Mutations in a minibinder against a Bacillus MobB domain protein

The target is a Bacillus protein containing a molybdopterin-guanine dinucleotide biosynthesis protein B (MobB) domain.

Target sequence: MAVGHHPFILQIIGYKNSGKTTMMEKLAAAADKKGWSVGCLKHHGHGGEPDAAKNDSERFSKAGAAVSGVEGEGRLLLSIKKVKWTLEEILDLYVYLNVDCLFIEGYKQAKYKKVVILKSEEDVELLQNAEQVIAVIYRDEKLRGVSFGVPAFHADDPLAVPYLINCMEEENFA

Starting binder sequence: DDDLRRFLRRLFRELAAALDDDDAADALRRVLDDFADDAASSGGRYNIVIVIDVGDDRFTFSFIRR

Backbone model:
Amino acid sequence: MAVGHHPFILQIIGYKNSGKTTMMEKLAAAADKKGWSVGCLKHHGHGGEPDAAKNDSERFSKAGAAVSGVEGEGRLLLSIKKVKWTLEEILDLYVYLNVDCLFIEGYKQAKYKKVVILKSEEDVELLQNAEQVIAVIYRDEKLRGVSFGVPAFHADDPLAVPYLINCMEEENFA
Amino acid sequence: DDDLRRFLRRLFRELAAALDDDDAADALRRVLDDFADDAASSGGRYNIVIVIDVGDDRFTFSFIRR
Repeated sequence: MAVGHHPFILQIIGYKNSGKTTMMEKLAAAADKKGWSVGCLKHHGHGGEPDAAKNDSERFSKAGAAVSGVEGEGRLLLSIKKVKWTLEEILDLYVYLNVDCLFIEGYKQAKYKKVVILKSEEDVELLQNAEQVIAVIYRDEKLRGVSFGVPAFHADDPLAVPYLINCMEEENFA
Repeated sequence: DDDLRRFLRRLFRELAAALDDDDAADALRRVLDDFADDAASSGGRYNIVIVIDVGDDRFTFSFIRR
């Protein structure tokens, strides 16, 4: 197998309002700046809120359209319903599209390398069942200096994103 | 741009196979063709956001290219 045929995959794990989306946006921007093609995957559980600027596409989907799209100014919002896909099939799409890296928000049960975001001390329980954690991001100052067995960064630390990007760049991050 | 159109043809092929519905595939082709035409005037940067409902789950994924 040739090294580099796999996208660099990183999951971002955390409870609601922990800053997962913000971290994913920062990572995507940093990877894009390095010239990498970037995929981002967000899994919404039943009842999750969609993004704000989605009215026309969601209205068409609610009316029963299987495929609808809204485009303009270099942006395409595409809605597809009733497609049976597994996580593996979605990941194969990113491989076929030759993305260099893939950031996955959520999917707690998947076993890819992850960064875990801890908003408060109570969130530390996320680490009990997490596999392949490579870093912790914390927001609660009470967690400063706590050892998690992996590097830990405050959410505002400008070195967190560069560290994660560097981990993804190394060949044994697969 | 040729790179964008090549990417969109690959995207179409993979999504159409997953849809397994000729009418849905035709709709997808039209949306992607319209986007390719509009994006040609946007200076080459694009963001494609795809929302897919699979059973009770909803997936949002995006592709960003400089």

All structures and binding effects described here are computed, and none is measured.

(1) Mutant F61L is predicted to be strongly affinity-enhancing. On the binder's second strand, Phe61 rests against target Leu41 and Tyr94. Leu61 keeps both and adds target Ile90, suggesting that a smaller, branched side chain fits this hydrophobic site better. The mutant becomes the parent sequence.

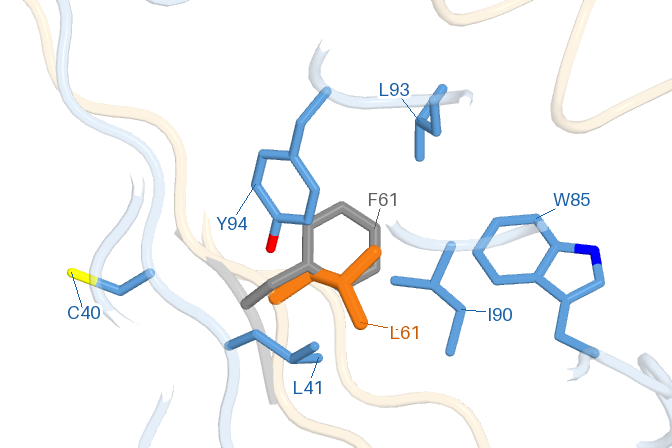
F61L near target Leu41, Ile90 and Tyr94, with the old side chain gray, the new one orange and target residues blue. Only one of the repeated predictions is pictured each time, with dashes for its possible hydrogen bonds; the description keeps to bonds found in a majority of the models.

(2) Against the parent sequence, F35M+F63Y is predicted to lose heavily on binding. In the parent, Phe35 on the second helix covers target Glu71, Gly74, Arg75 and Leu76, while Phe63 on the second strand meets target Leu93, Tyr94, Leu97 and Val99. The mutant has no reliable placement. Losing the first ring or adding a hydroxyl among nonpolar groups could be responsible.

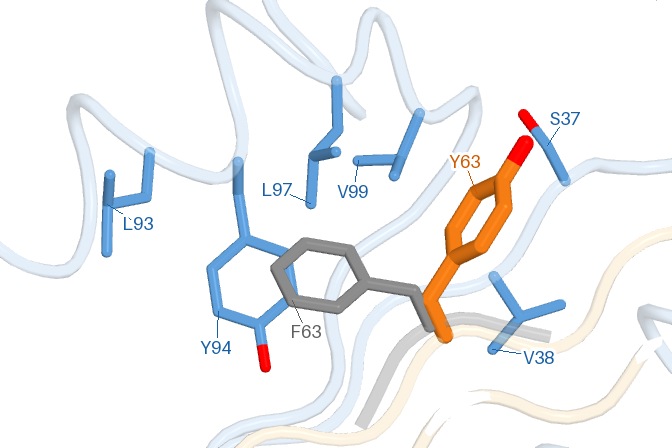
F63Y near target Leu93, Tyr94, Leu97 and Val99.

(3) Bearing F35V+I48L, the binder is expected to bind far less strongly. Phe35 and first-strand Ile48 both touch target Leu76 in the parent, but the mutant's binding mode is uncertain. Valine may be too short to cover the surface beneath the ring, although the mutations are not separated here.

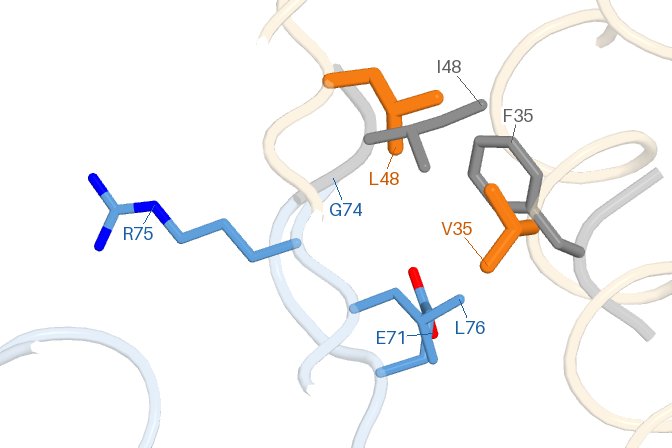
F35V+I48L near target Glu71, Gly74, Arg75 and Leu76.

(4) Owing to L15E+L28I, the modelled complex weakens sharply. Leu15 on the first helix normally contacts target Ile80 and Trp85, and Leu28 on the second contacts target Val67 and Leu78. No dependable arrangement emerges. Burying a carboxylate in this nonpolar patch is a plausible cause, though Ile28 may contribute.

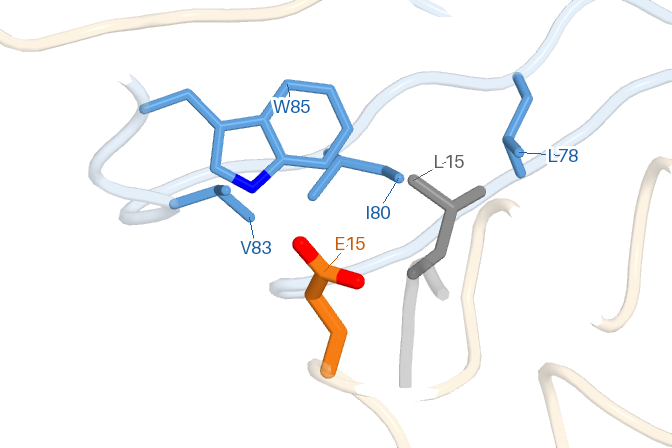
L15E overlaid on the parent's pose, near target Ile80 and Trp85.

(5) Of the parent sequence and A24L+I50F, the better predicted binder is the parent, by far. Ala24 on the second helix only grazes target Ala66 and Val67, while first-strand Ile50 sits against target Leu78 and Ile80. Both replacements are larger and may crowd the interface, but the mutant's position is too uncertain to tell.

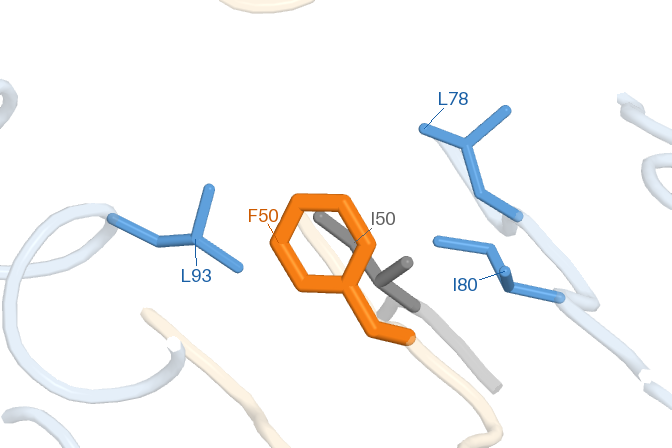
I50F near target Leu78, Ile80 and Leu93.

(6) After I48W+F59Y, the predicted affinity is much lower. Trp48 contacts target Leu97 in place of Leu76. On the second strand, Tyr59 retains the contacts of Phe59 with target His43 and Ile90 and adds a hydrogen bond to the backbone of target Trp85. The binder shifts, and its Asn47 loses a backbone hydrogen bond to target Gly74, perhaps to accommodate the bulky indole.

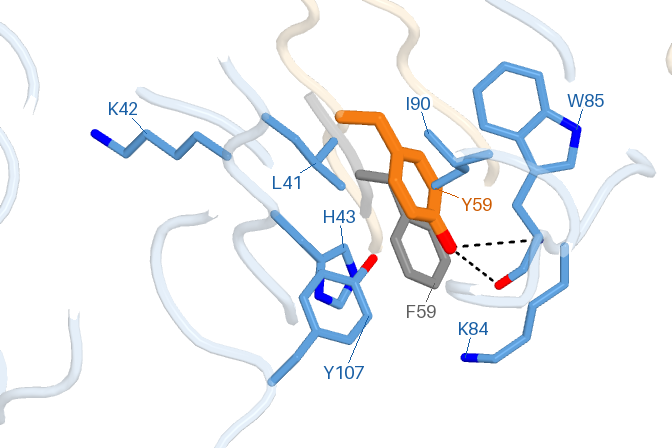
F59Y near target His43, Trp85 and Ile90.

(7) Mutant F35H+D53L is predicted to be strongly affinity-lowering and cannot be placed with confidence. Histidine puts a smaller, more polar ring where Phe35 covers target Leu76 and its neighbours. Asp53, on the first strand, pairs through its backbone with target Ile80 and Lys82, which leucine could also do in principle. Neither mutation can be blamed individually.

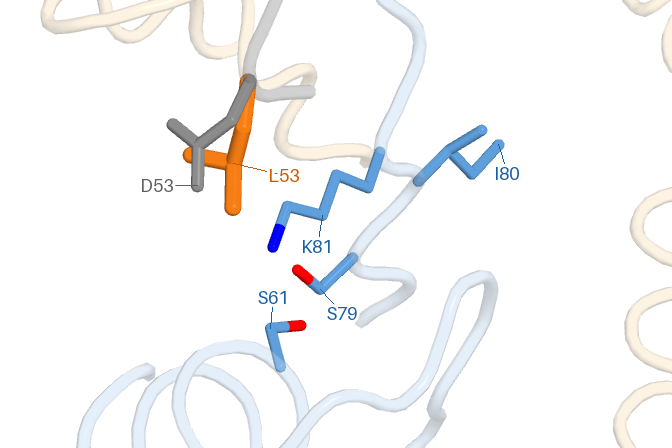
D53L near target Ser79, Ile80 and Lys81.

(8) Against the parent sequence, F59Y alone likely ties on binding. Tyrosine touches target His43 and Ile90 just as phenylalanine does, so the hydroxyl appears dispensable but harmless. This points to Trp48 as the main liability in mutant 6. The parent is retained.

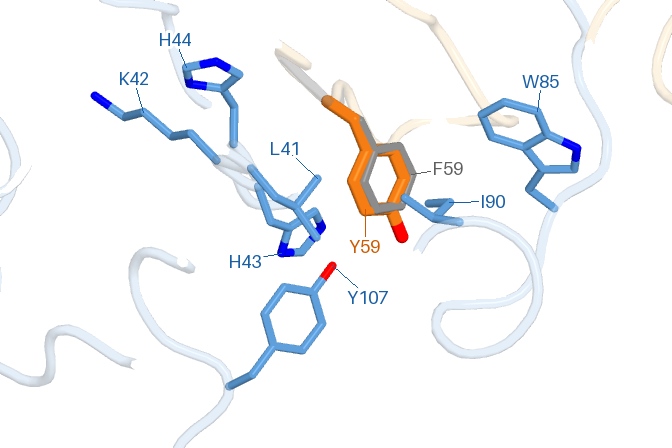
F59Y near target Leu41, His43 and Ile90.

(9) Bearing D53Q, the binder is expected to bind with about the same strength. Gln53 preserves the backbone hydrogen bonds to target Ile80 and Lys82, although neighbouring binder Val54 loses touch with target Val83. The negative charge seems unnecessary, and the mutation is not kept.

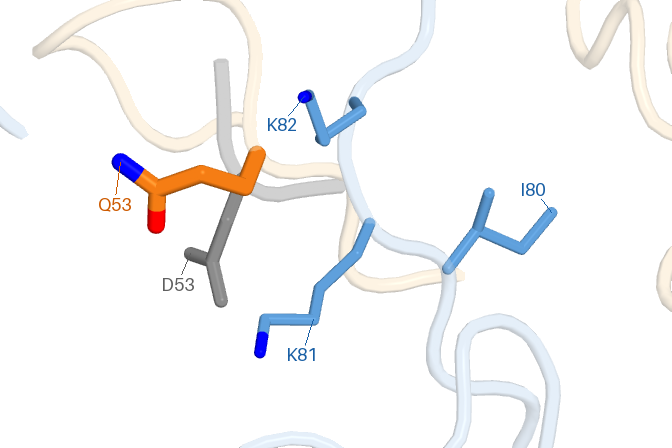
D53Q near target Ile80, Lys81 and Lys82.

(10) Owing to F35Y+I64R, the modelled complex strengthens. Tyr35 keeps a ring over target Gly74, Arg75 and Leu76 and adds a hydrogen bond to the Gly74 backbone. On the second strand, Arg64 retains the backbone pairing of Ile64 with target Val38, while gaining a salt bridge to target Asp32 and a hydrogen bond to the backbone of target Ala28. Either set of polar contacts could explain the gain, and both mutations enter the parent sequence.

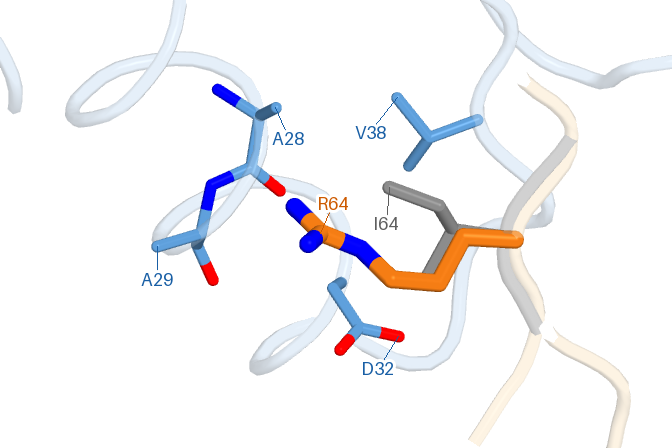
I64R near target Ala28, Asp32 and Val38.

(11) Of the parent sequence and D34N+V49T, neither is the clearly better predicted binder. Asn34 on the second helix sits closer against target Glu71 than Asp34 does. First-strand Thr49, similar in shape to valine, keeps the backbone pairing with target Leu76 and Leu78 and the contact with Leu77. Binder Arg64 loses its salt bridge, so that bond may be inessential or its loss offset. The parent stands.

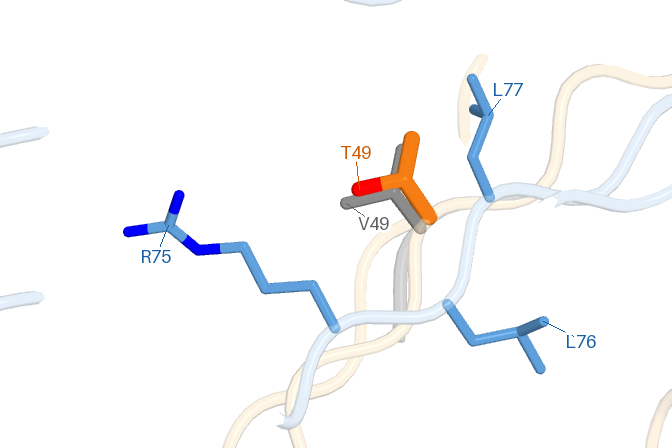
V49T near target Arg75, Leu76 and Leu77.

(12) After A39N+N47D, the predicted affinity is higher. First-strand Asp47 keeps the backbone bond of Asn47 to target Leu76 and turns its contact with target Arg75 into a salt bridge. On the second helix, Ala39 has no stable partner, and Asn39 only brushes target Glu71 and Gly74. The charge pair is the likelier source of the gain, though it is not tested alone. Both mutations are carried forward.

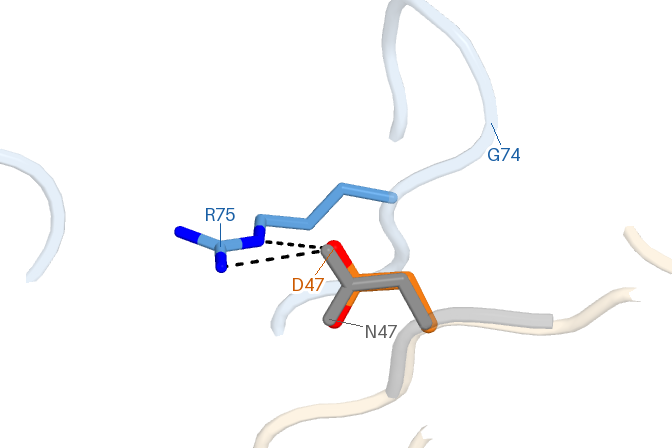
N47D near target Gly74 and Arg75.

(13) Mutant I48L+I52M is predicted to be affinity-preserving. On the first strand, Leu48 still meets target Leu76, while Met52 keeps target Trp85 and trades Ile80 for Val83. Both sites seem to accept aliphatic side chains of similar size, which casts suspicion on Val35 in mutant 3, albeit in a different parent. Neither mutation is adopted.

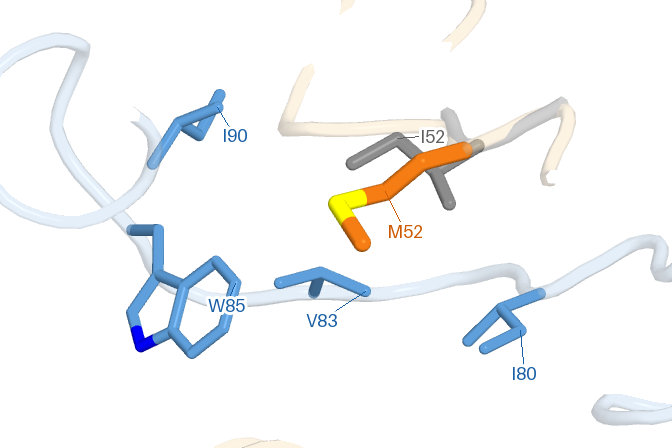
I52M near target Ile80, Val83 and Trp85.

(14) Against the parent sequence, F59M+S62P is predicted to lose on binding by a wide margin. Met59 keeps target Leu41 and Ile90 but gives up His43. On the second strand, Pro62 loses the backbone hydrogen bonds that Ser62 makes to target Cys40 and Tyr94. Proline lacks an amide hydrogen and probably interrupts strand pairing, though loss of the ring at 59 may also matter.

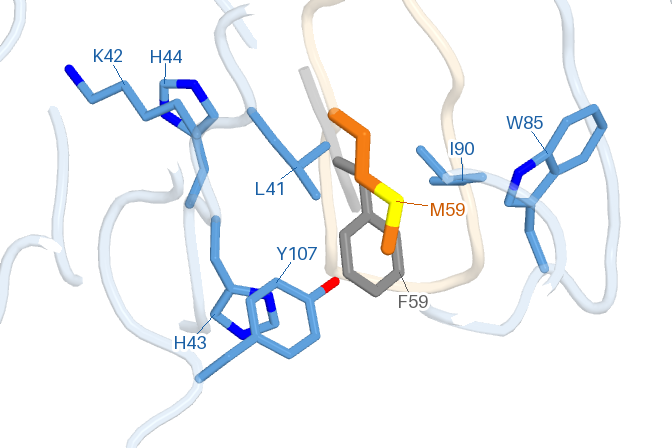
F59M near target Leu41, His43 and Ile90.

(15) Bearing Y35F+L61F, which restores two starting residues, the binder is expected to bind much less strongly. Phe35 cannot make the hydroxyl bond to target Gly74. Phe61 touches target Trp85 and Leu93 in addition to the partners of Leu61, yet binder Val31 loses target Leu76 and Leu78. Together with mutant 1, this suggests that fit at 61 matters more than the extent of contact.

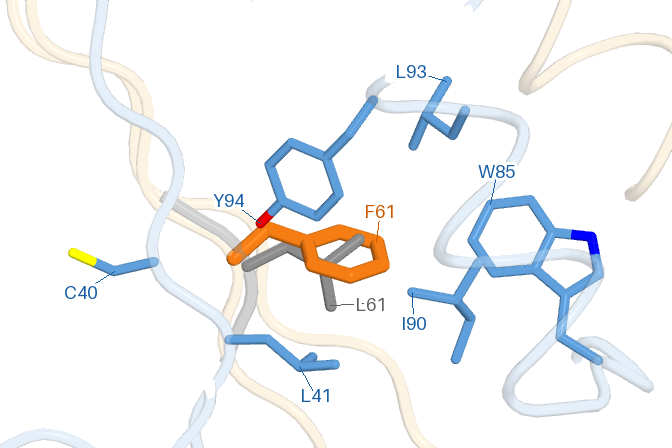
L61F near target Leu41, Trp85, Ile90, Leu93 and Tyr94.

(16) Owing to D38Y, the modelled complex weakens. Asp38 on the second helix lies beside the like-charged target Glu71, and tyrosine removes that repulsion while keeping the contact. The local change does not explain the result. Farther away, binder Val54 loses target Trp85, and binder Ser62 loses its bond to target Tyr94.

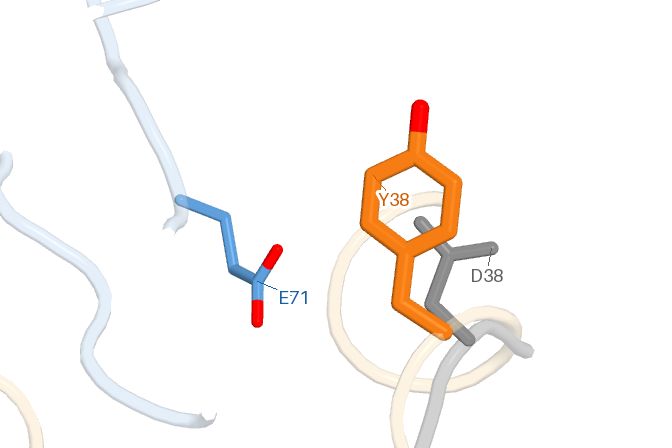
D38Y near target Glu71.

(17) Of the parent sequence and L28Y+R64I, the parent is the better predicted binder. Ile64 keeps the backbone pairing with target Val38 but forfeits the salt bridge to Asp32. Tyr28 adds target Ile80 to Val67 and Leu78, while binder Leu19 and Ala27 lose Val67. The larger ring may displace its neighbours, but its effect cannot be separated from the lost charge.

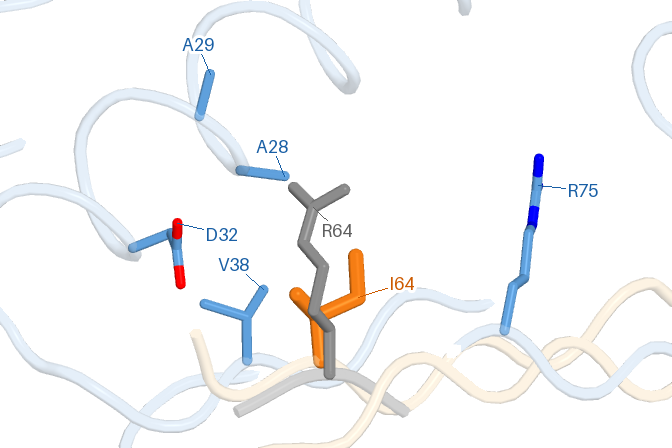
R64I near target Asp32, Val38 and Arg75.

(18) After F7L+Y46H, the predicted affinity is far lower. Leu7 on the first helix contacts target Leu97, as Phe7 does. At the start of the first strand, Tyr46 skims target Ser37, whereas His46 skims target Gly74. These modest changes do not account for the drop, and the original rings may instead support the binder's own fold.

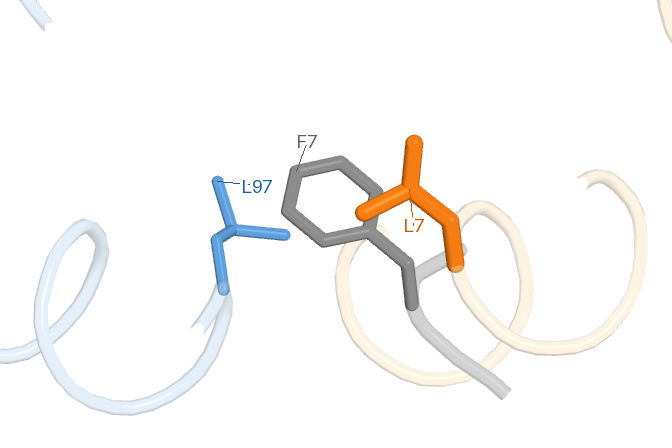
F7L near target Leu97.

(19) Mutant L11Y+F59P is predicted to be strongly affinity-lowering, with no trustworthy binding mode. In the parent, Leu11 on the first helix meets target Leu97, and Phe59 lies against target Leu41, His43 and Ile90. Proline removes that ring and probably distorts the strand, while Tyr11 may add crowding.

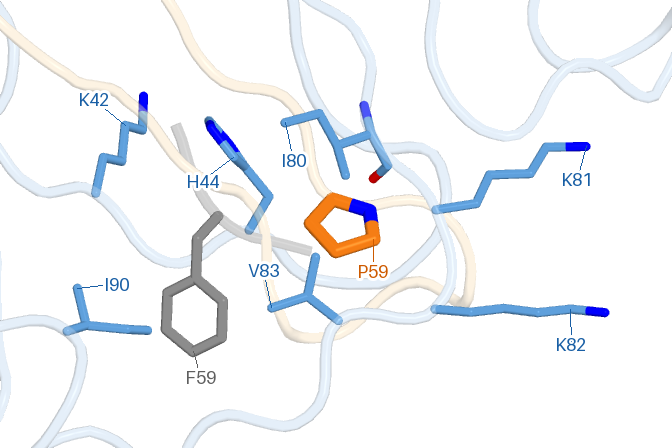
F59P overlaid on the parent's pose, near target Lys42, His44 and Ile90.

The best design overall is mutant 12, which carries F35Y+A39N+N47D+F61L+I64R. It is predicted to bind far better than the starting design, with a confidently modelled interface.

Final binder sequence: DDDLRRFLRRLFRELAAALDDDDAADALRRVLDDYADDNASSGGRYDIVIVIDVGDDRFTLSFRRR

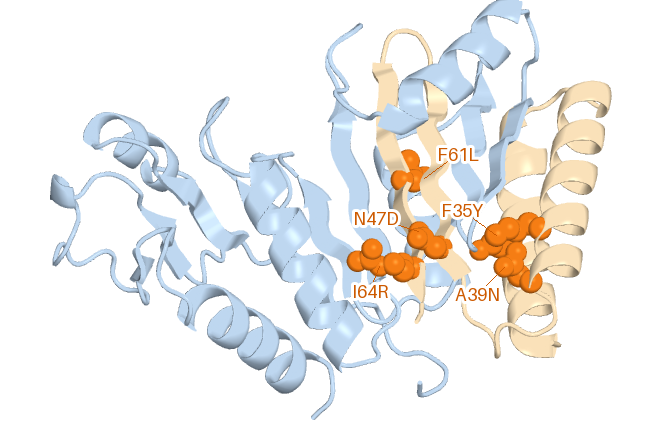
The final complex, with the target pale blue, the binder pale orange and side chains that differ from the start shown as orange spheres.

The predictions favor a binder that pairs its backbone with two target segments: binder residues 47–53 with target Leu76–Lys82, and binder residues 58–64 with target Val38–His44. Hydrophobic side chains fill the space around these strands. Leucine at binder position 61, facing target Leu41, Ile90 and Tyr94, is the best-supported choice. Position 59 accepts phenylalanine or tyrosine, and 48 and 52 accept medium-sized aliphatic residues. The best design also keeps Phe7, Leu11 and Phe63 against target Leu97, Leu15 against Trp85, and Leu28 and Ile50 against Leu78.

At the edges, the predictions favor Tyr35 bonding to target Gly74, Asp47 opposite target Arg75 and Arg64 opposite target Asp32, although each is introduced alongside another mutation. They disfavor phenylalanine at 61 and tyrosine at 38. On the less direct evidence of paired mutations, they also argue against proline in the second strand, charge at 15, smaller residues at 35 and bulky rings at 48 or 50.